The target is a Panacea domain-containing protein from Rhodopseudomonas.

Target sequence: MTTFSTAPYDAREIANYLLDYADRKRLDLTQISLLKLIYFCHGWYLVYKERPLIKNEFEAWENGPVVRVVRDAFKHHGKFKIDTRASKFDLLTGEVLAVRPNLLPDDGKFVEEIFDLYQGFGPWDLRDLTHDEGSPWAKLWNSEEVIARFGMRIRDEEIRAHFSLKGIRNSV

Starting binder, a minibinder: QSELERALLEFARRNGFSPLTTRILLSQLRGAIRRGGDSLARFIRALRRYARRRRRRRGSRDRDRDRDDDRFWRDDDDDDDE

This is the structural model for those sequences.
């Protein structure tokens, strides 16, 4: 416990952190709410800390931005609440390793604050943030120049730019 | 518009919101204003819910018989098209 992970994190570490936090608050998360929360944490971290929160890339999928390793970890829950934690396979040892969150304390507080803030918004408010005209997801998903929508990468520069328009740059 | 932003900043100060929360709320307010329609009213309702939840957490929860919704969003477990 004297050595913390530092940003950028494996998205599965952030996912497990959010799930642990939700359990402490006696709230359930679904795949969709988890992926949306990770996206919001990452986007505001890019603006507030000026670097990525997670090291994984977001992809444009039909229901919004997705981090593939998180989706794969929890896809078996379907629409239901998540009651497991993400693991990862160590190719060198052949073992399935637990992903234990050990975020820097300030990053943990950041993630928890995003969670608490967005808990007060309904899903329609969060939909506006991910599906807004001009969002990185919308630009890729609705572009005629980009025919293949599935799995298209959303670049951090575009995410940060979109979140910066929502927040006043320099006002922080 | 600037009157609304000043009101939000004062509300945030009075309720002890962090700089991070305040920055995000300003972004949400500006987005709601730009979108028009009922977006501003929806934002204000969400803001009031958030502030109420914060006050309840700082005070003890003393509702013995309550069945709090266990979901992150009470009304958002719709179909796959969320």
């Amino acid at each position: 416990m004297t050595t913390f992970s530092t940003a950028p994190y494996d998205a599965r570490e952030i996912a497990n952190y959010l799930l642990d936090y939700a359990d402490r608050k006696r709230l359930d998360l679904t795949q969709i709410s988890l992926l949306k929360l990770i996206y919001f944490c990452h986007g505001w971290y890019l603006v507030y800390k000026e670097r990525p929160l997670i090291k994984n890339e977001f992809e444009a999928w039909e229901n919004g931005p997705v981090v593939r390793v998180v989706r794969d970890a929890f896809k078996h829950h379907g629409k239901f609440k998540i009651d497991t934690r993400a693991s990862k396979f160590d190719l060198l040892t052949g073992e399935v390793l637990a992903v234990r969150p050990n975020l820097l304390p300030d990053d943990g507080k950041f993630v928890e604050e995003i969670f608490d803030l967005y808990q007060g918004f309904g899903p329609w408010d969060l939909r506006d943030l991910t599906h807004d005209e001009g969002s990185p997801w919308a630009k890729l998903w609705n572009s005629e120049e980009v025919i293949a929508r599935f799995g298209m990468r959303i670049r951090d520069e575009e995410i940060r730019a979109h979140f910066s328009l929502k927040g006043i740059r320099n006002s922080v | 518009q600037s009157e609304l932003e000043r009101a939000l900043l004062e509300f945030a100060r009075r309720n002890g919101f962090s700089p991070l929360t305040t920055r995000i709320l300003l972004s949400q307010l500006r987005g709601a204003i730009r979108r028009g329609g009922d977006s501003l009213a929806r934002f204000i309702r969400a803001l009031r819910r958030y502030a109420r939840r914060r006050r309840r957490r700082r005070g003890s929860r003393d509702r013995d018989r309550d069945r709090d919704d266990d979901r992150f969003w009470r009304d958002d477990d719709d179909d796959d098209d969320e």

Everything said here about structure and binding comes from computer prediction; none of it has been measured in a laboratory.

The first variant carries a single swap, R71->I, in the binder's helix 4. In the parent sequence, R71 comes only loosely near the target's L27. The swap is predicted to be harmless, with binding about level, and the parent stays as it was. I71 settles into no lasting contact with the target. A side chain with so little to do at the interface probably has little to lose.

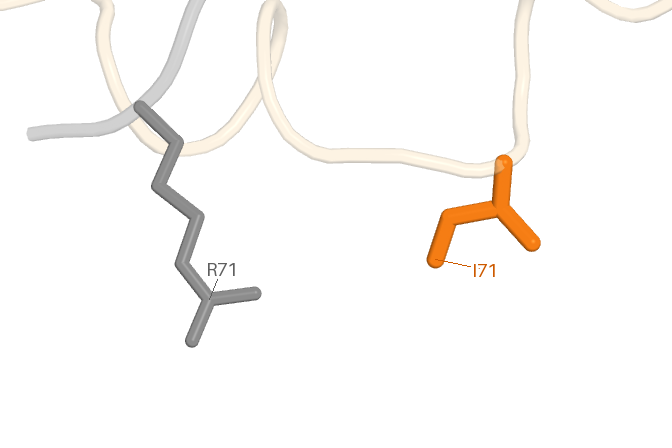
Close-up of R71->I, with the old side chain in gray and the new one in orange; no target residue is close enough to be drawn in blue. Only one of the repeated predictions is pictured each time, with dashes for its possible hydrogen bonds; the text goes by what most predictions agree on, which may be fewer bonds.

Next come I24->M + R35->E + D69->M, made together. I24, in helix 2, packs against the target's W44 and L117. R35, further along that helix, forms salt bridges with the target's D128 and D132, though it also sits near K166, a like charge. D69, in helix 4, has no steady partner. Predicted binding is far weaker, so the parent is kept. The model gives no trustworthy placement for this variant, so its new contacts can't be read. One likely contributor is R35->E, which would set a negative charge against two target acids, but the trio can't be separated.

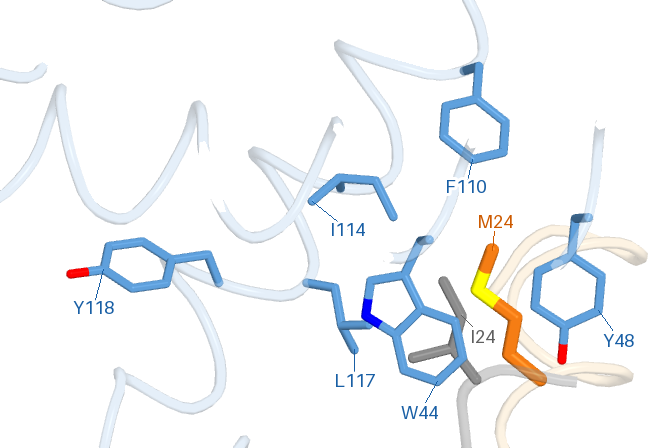
Close-up of I24->M beside the target's W44, Y48, F110, I114, L117 and Y118.

A46->P changes one residue in the middle of helix 3, where the alanine's small side chain rests on the target's F121. The swap is predicted to be harmful, and the parent sequence is unchanged. Again the modelled complex is too uncertain to show what P46 touches. Proline fits poorly inside a helix, so the likeliest problem is a disturbed helix rather than a lost contact.

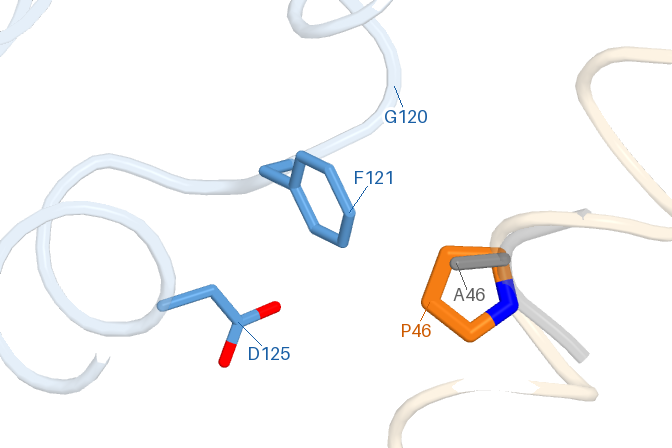
Close-up of A46->P near the target's G120, F121 and D125.

The next variant combines S18->N + R23->L + I24->W. S18, in the loop before helix 2, hydrogen-bonds to the target's E113. R23 lies against Y48, and I24 against W44 and L117. This combination is predicted to be much worse than the parent, which remains in place. With no reliable pose, the new contacts are unknown. Tryptophan is far bulkier than isoleucine and may not fit between W44 and L117, but the other two swaps could share the blame.

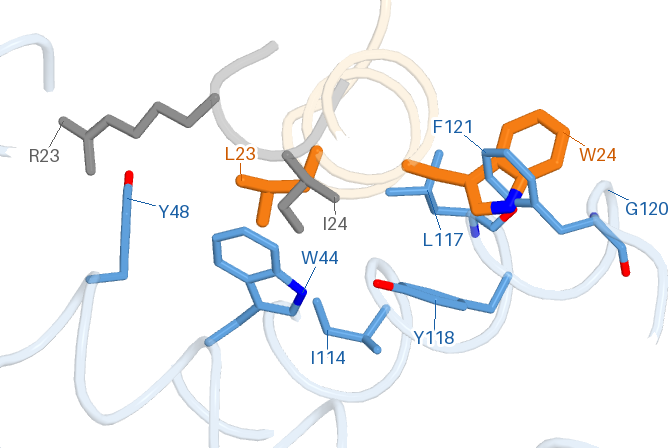
Close-up of I24->W and R23->L, with the target's W44, Y48, I114, L117, Y118, G120 and F121.

Now T21->S + Y50->I + R53->Q. T21, in helix 2, hydrogen-bonds to the target's E113 through both its backbone and its side chain. In helix 3, Y50 packs against L117, and the side chain of R53 hydrogen-bonds to the backbone of Q119. Predicted binding is stronger, and this variant becomes the new parent sequence. S21 keeps its side-chain hydrogen bond to E113 and now also touches L117. I50 still packs against L117, while Q53 has only loose contact with L27 and Q119. The binder shifts on the target: F17 gains L117, Q28 trades L129 for Y118, and F43 leaves F121. The contacts don't show which swap helps, though I50 at least keeps a greasy side chain on a greasy partner.

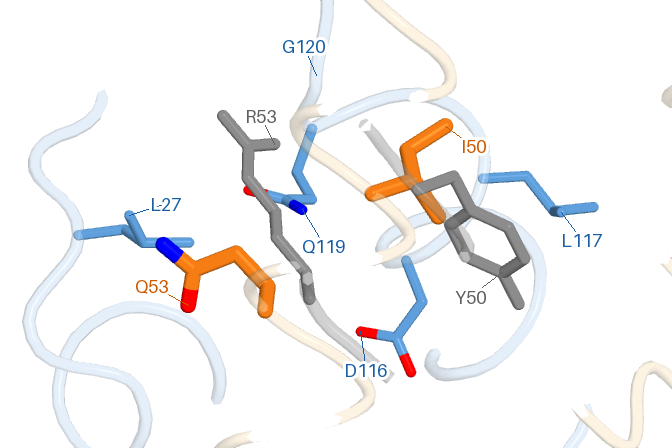
Close-up of Y50->I and R53->Q, with the target's L27, D116, L117, Q119 and G120.

Built on that new parent, F17->T + P19->K + R57->K touches both ends of the binder's contact surface. F17, in the loop before helix 2, packs against the target's L117. P19 has no steady contact. R57, in helix 3, pairs with D116 and hydrogen-bonds to Y21, while lying close to the like-charged K25. The variant is predicted to be harmful and is not carried forward. T17 loses its hold on L117, K19 only grazes Y48, and K57 keeps the salt bridge to D116 but not the hydrogen bond to Y21. Q28 also loses Y118 as the pose moves. Replacing a large aromatic with a small polar residue beside L117 may be part of the cost, but the swaps were not tested apart.

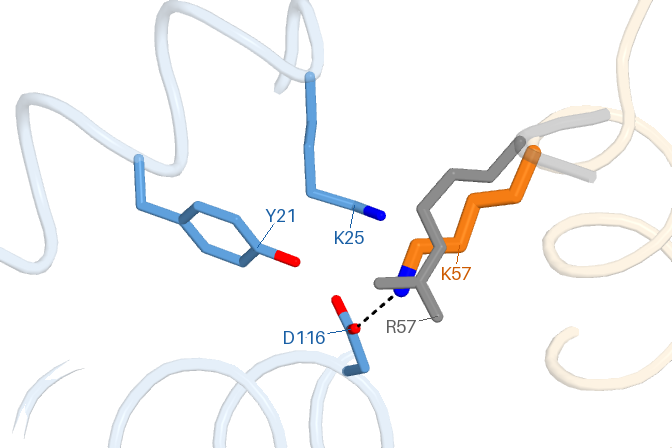
Close-up of R57->K near the target's Y21, K25 and D116.

A46->G returns to the middle of helix 3. In the current parent sequence, A46 packs against the target's G120 and F121. Predicted binding is weaker, and alanine stays. G46 has only faint contact with the same two residues. The rest of the interface partly rearranges, with F43 regaining F121 and W73 reaching L29 and the backbone of Q119, yet that doesn't make up the difference. Glycine has no side chain to offer and tends to loosen a helix, and either could explain the loss.

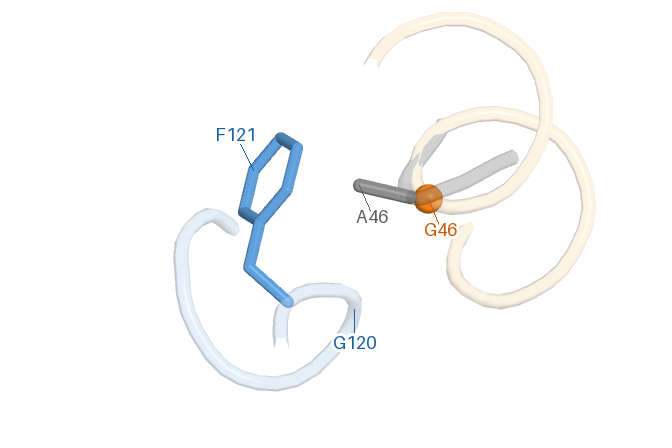
Close-up of A46->G beside the target's G120 and F121.

I24->L + Q28->F places two hydrophobic residues along helix 2. I24 now packs against W44, L117 and Y118 of the target, while Q28 lies on Y118 and F121. The pair is predicted to be harmful, so the parent stands. L24 exchanges Y118 for I114, and F28 keeps both of its partners and adds L129. F43 and I50 gain contacts too, while F17 drops L117. On contacts alone this looks like a fair trade, so they don't explain the result. It does show that more greasy contact isn't automatically better here.

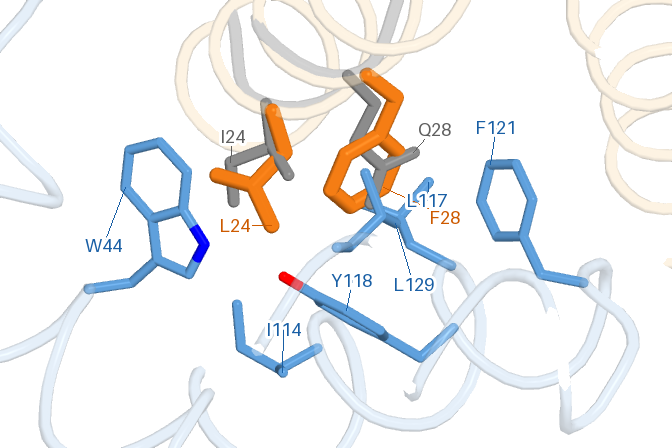
Close-up of I24->L and Q28->F, with the target's W44, I114, L117, Y118, F121 and L129.

I50->N puts a polar side chain where isoleucine packs against the target's L117. The swap is predicted to be harmful and is left behind. N50 does find new partners, hydrogen-bonding to the backbone of D116, L117 and Q119. Elsewhere, though, S21 loses L117, I24 loses Y118 and S27 loses W44. The new hydrogen bonds apparently don't repay the loss of a hydrophobic side chain beside L117.

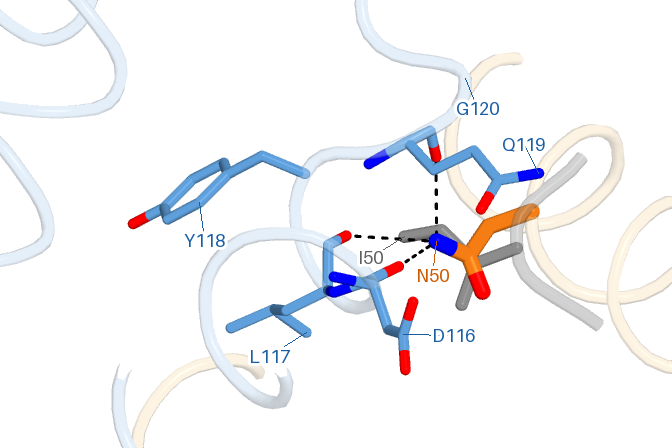
Close-up of I50->N among the target's D116, L117, Y118, Q119 and G120.

S39->H sits near the start of helix 3, where the serine has no steady contact with the target. Predicted binding hardly changes, and the parent sequence keeps its serine. H39 finds no steady partner either, which fits a position at the margin of the interface.

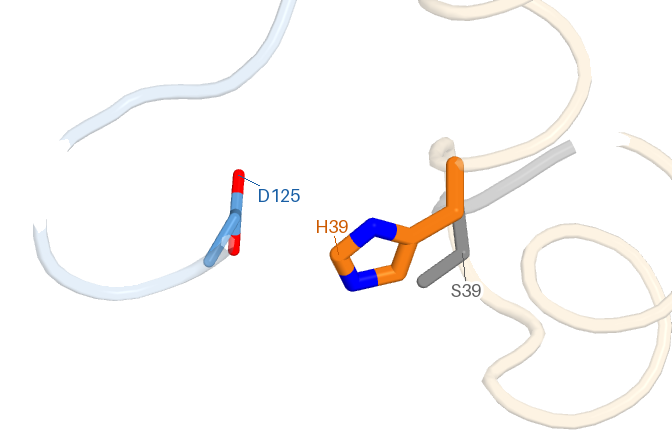
Close-up of S39->H, with the target's D125.

The next variant makes three swaps, L20->A + L25->E + R57->M. L20 packs against the target's Y48, F110 and E113, and L25 against L117. R57 has its salt bridge to D116 and its hydrogen bond to Y21. The combination is predicted to be very harmful, and the parent is retained. No dependable pose comes out of the model. All three swaps remove something useful, but the charge that L25->E brings to a greasy contact is an obvious suspect.

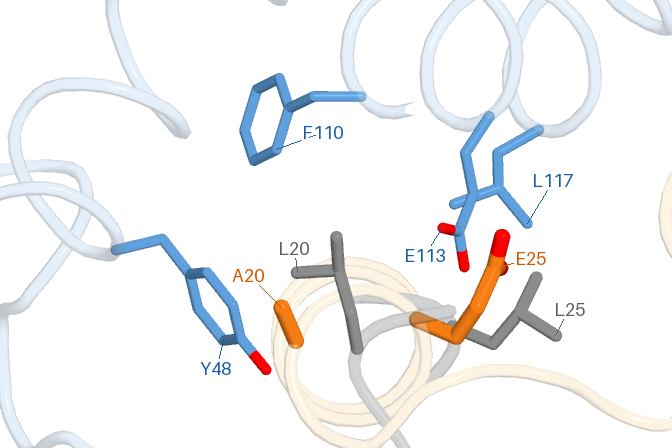
Close-up of L20->A and L25->E, with the target's Y48, F110, E113 and L117.

Here L25->E appears on its own, with the leucine again starting out packed against L117. Predicted binding is once more far weaker, and L25 stays. The modelled pose is again unreliable. This single swap is therefore enough to cause a large predicted loss, most likely because a charged side chain suits L117 badly. What L20->A and R57->M contribute remains unknown.

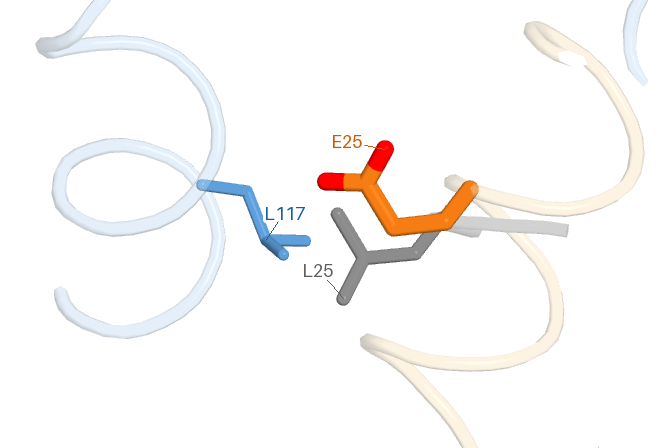
Close-up of L25->E beside the target's L117.

I24->V trims one carbon from a side chain that packs against W44, L117 and Y118 on the target. The swap is predicted to be helpful, and V24 joins the parent sequence. It touches the same three residues as before, while L9 gains R169 and L20 gains I114. The contacts at position 24 don't explain the gain. A slightly smaller side chain may simply fit this spot more comfortably.

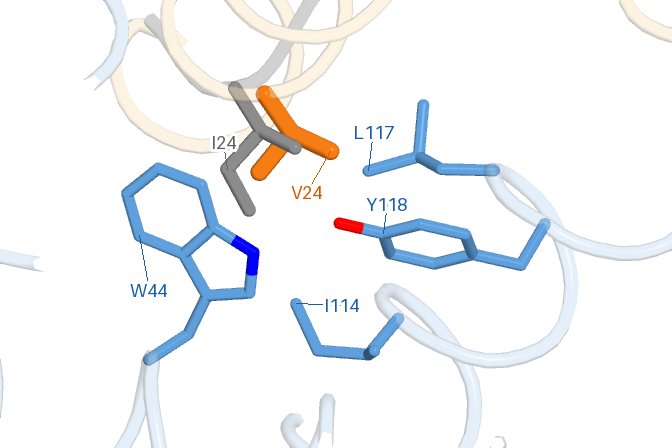
Close-up of I24->V among the target's W44, I114, L117 and Y118.

S21->R + R23->L changes two neighbors in helix 2. S21 hydrogen-bonds to the target's E113 and touches L117. R23 packs against W44, Y48 and G167, and its side chain hydrogen-bonds to the backbone of F163, S164 and K166. Together the swaps are predicted to be harmful, and neither is kept. R21 does form a salt bridge with E113, but L23 retains only W44 and G167. S18 also loses its hydrogen bond to E113. Leucine's side chain can't form the hydrogen bonds that arginine made, which may outweigh the new salt bridge.

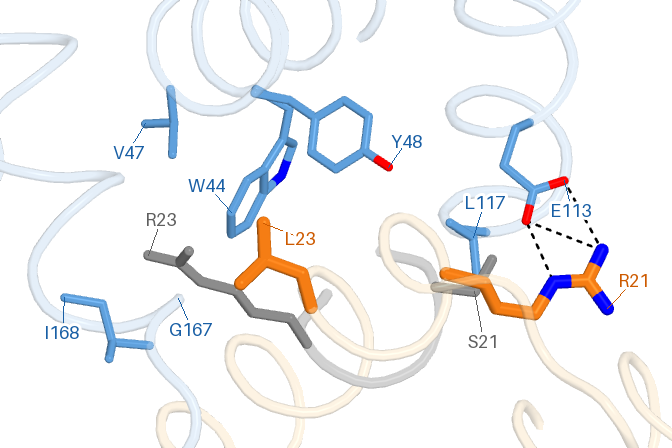
Close-up of R23->L and S21->R, with the target's W44, V47, Y48, E113, L117, G167 and I168.

L26->Y + R42->A + D75->I spreads its changes widely. L26, in helix 2, packs against the target's G167 and R169. R42, in helix 3, forms a salt bridge with D125, and D75 has no steady contact. Predicted binding is weaker, so the parent sequence holds. Y26 keeps both of L26's partners, I75 finds none, and A42 is left with a faint touch on D125. R23 and R30 also lose hydrogen bonds to the target's backbone. The missing positive charge at position 42 is a plausible cause, though not an isolated one.

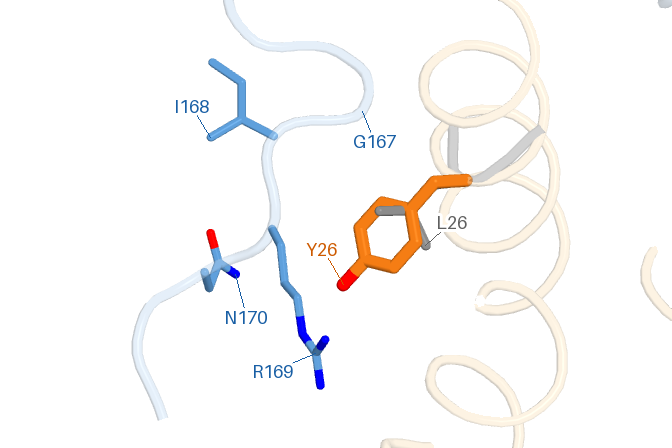
Close-up of L26->Y near the target's G167, I168, R169 and N170.

R23->L + R30->E + R71->L replaces three arginines. R23 has the same packing and backbone hydrogen bonds as before, R30 hydrogen-bonds to the backbone of the target's I168, and R71 has no steady contact. The variant is predicted to be far worse and is dropped. L23 packs against Y48 and L165, while E30 and L71 hold nothing steadily. L9 and L26 also lose their contacts with R169. The hydrogen bonds given up by R23 and R30 probably matter, but their shares can't be divided.

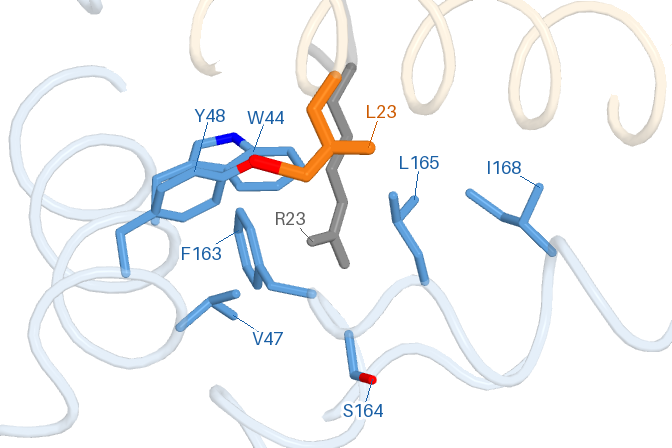
Close-up of R23->L, with the target's W44, V47, Y48, F163, S164, L165 and I168.

Q28->E + G31->D adds two acids to helix 2. Q28 packs against the target's Y118 and F121 and hydrogen-bonds to the backbone of L117, while G31 touches nothing steadily. The pair is predicted to be helpful and becomes part of the parent sequence. E28 and D31 both form salt bridges with K166, and E28 also packs against and hydrogen-bonds to Y118. D31 does lie near D132, a like charge. Nearby, R42 gains a salt bridge to D128. Attraction to the positive K166 is the likely benefit, with credit shared between the two.

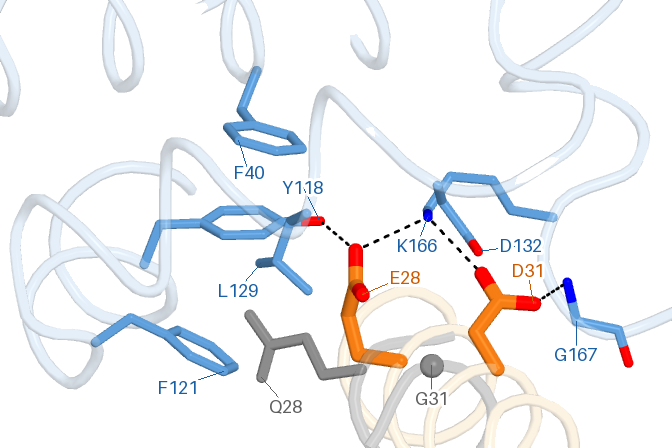
Close-up of Q28->E and G31->D, with the target's F40, Y118, F121, L129, D132, K166 and G167.

R23->H + S27->A changes two more helix 2 residues. In the current parent, R23 packs against Y48, and S27 against W44 and K166. The variant is predicted to be harmless, no better and no worse, so the parent is unchanged. H23 still packs against Y48 and adds a hydrogen bond to it, while A27 keeps both of its partners. S21 loses its backbone hydrogen bond to E113. Since the local contacts mostly survive, a level result is unsurprising.

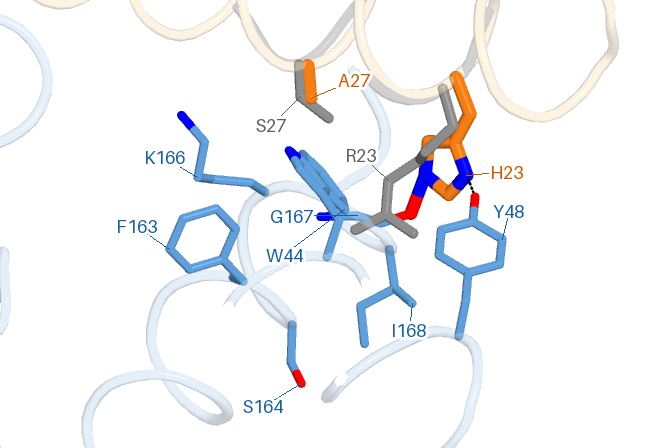
Close-up of R23->H and S27->A, with the target's W44, Y48, F163, S164, K166, G167 and I168.

The best design overall is therefore the parent sequence that came out of Q28->E + G31->D. It also carries T21->S, Y50->I, R53->Q and I24->V, and its predicted binding is far stronger than that of the starting binder.

Final binder: QSELERALLEFARRNGFSPLSTRVLLSELRDAIRRGGDSLARFIRALRRIARQRRRRRGSRDRDRDRDDDRFWRDDDDDDDE

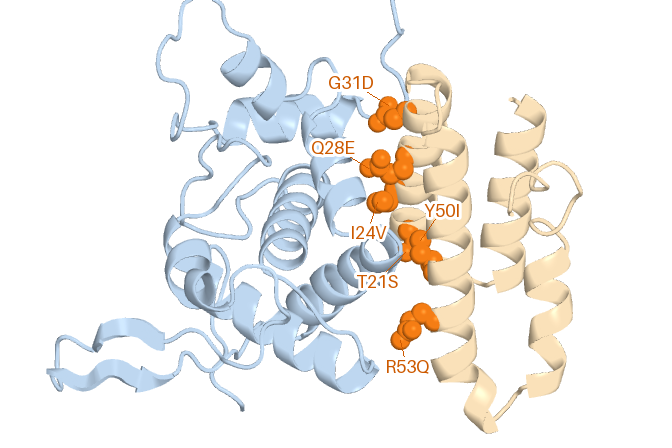
The whole final complex, with the target in pale blue, the binder in pale orange and the side chains that differ from the start as orange spheres.

What this target wants, as far as the predictions go, is a greasy core with well-placed charges around it. The core gathers around the target's L117, with W44 and Y118 close by. Position 25 favors leucine, and glutamate there is very costly even alone. Position 24 favors a compact valine; leucine, methionine and tryptophan appear only in weaker variants, though always with other swaps. Position 50 favors isoleucine over asparagine, while its gain over tyrosine came as part of a trio. F17 also seems worth keeping, on less certain evidence.

Position 46, beside G120 and F121, favors alanine: both proline and glycine weaken predicted binding on their own. Around the core, charge should complement the target. Acids at 28 and 31 suit K166, and arginines at 35 and 42 suit the acidic D125, D128 and D132, although all of these were tested only in combinations. Near E113, the small hydroxyls of S18 and S21 do well. Position 23 seems to favor a side chain that can hydrogen-bond: leucine appears only in weaker variants, while histidine, paired with S27->A, is tolerated.

The things to avoid are charged or polar side chains facing L117, helix-disrupting residues at 46, and acids facing the target's own acids. Adding greasy bulk is no sure gain either. Position 39, and probably 71, sit far enough from the action to be changed for other reasons.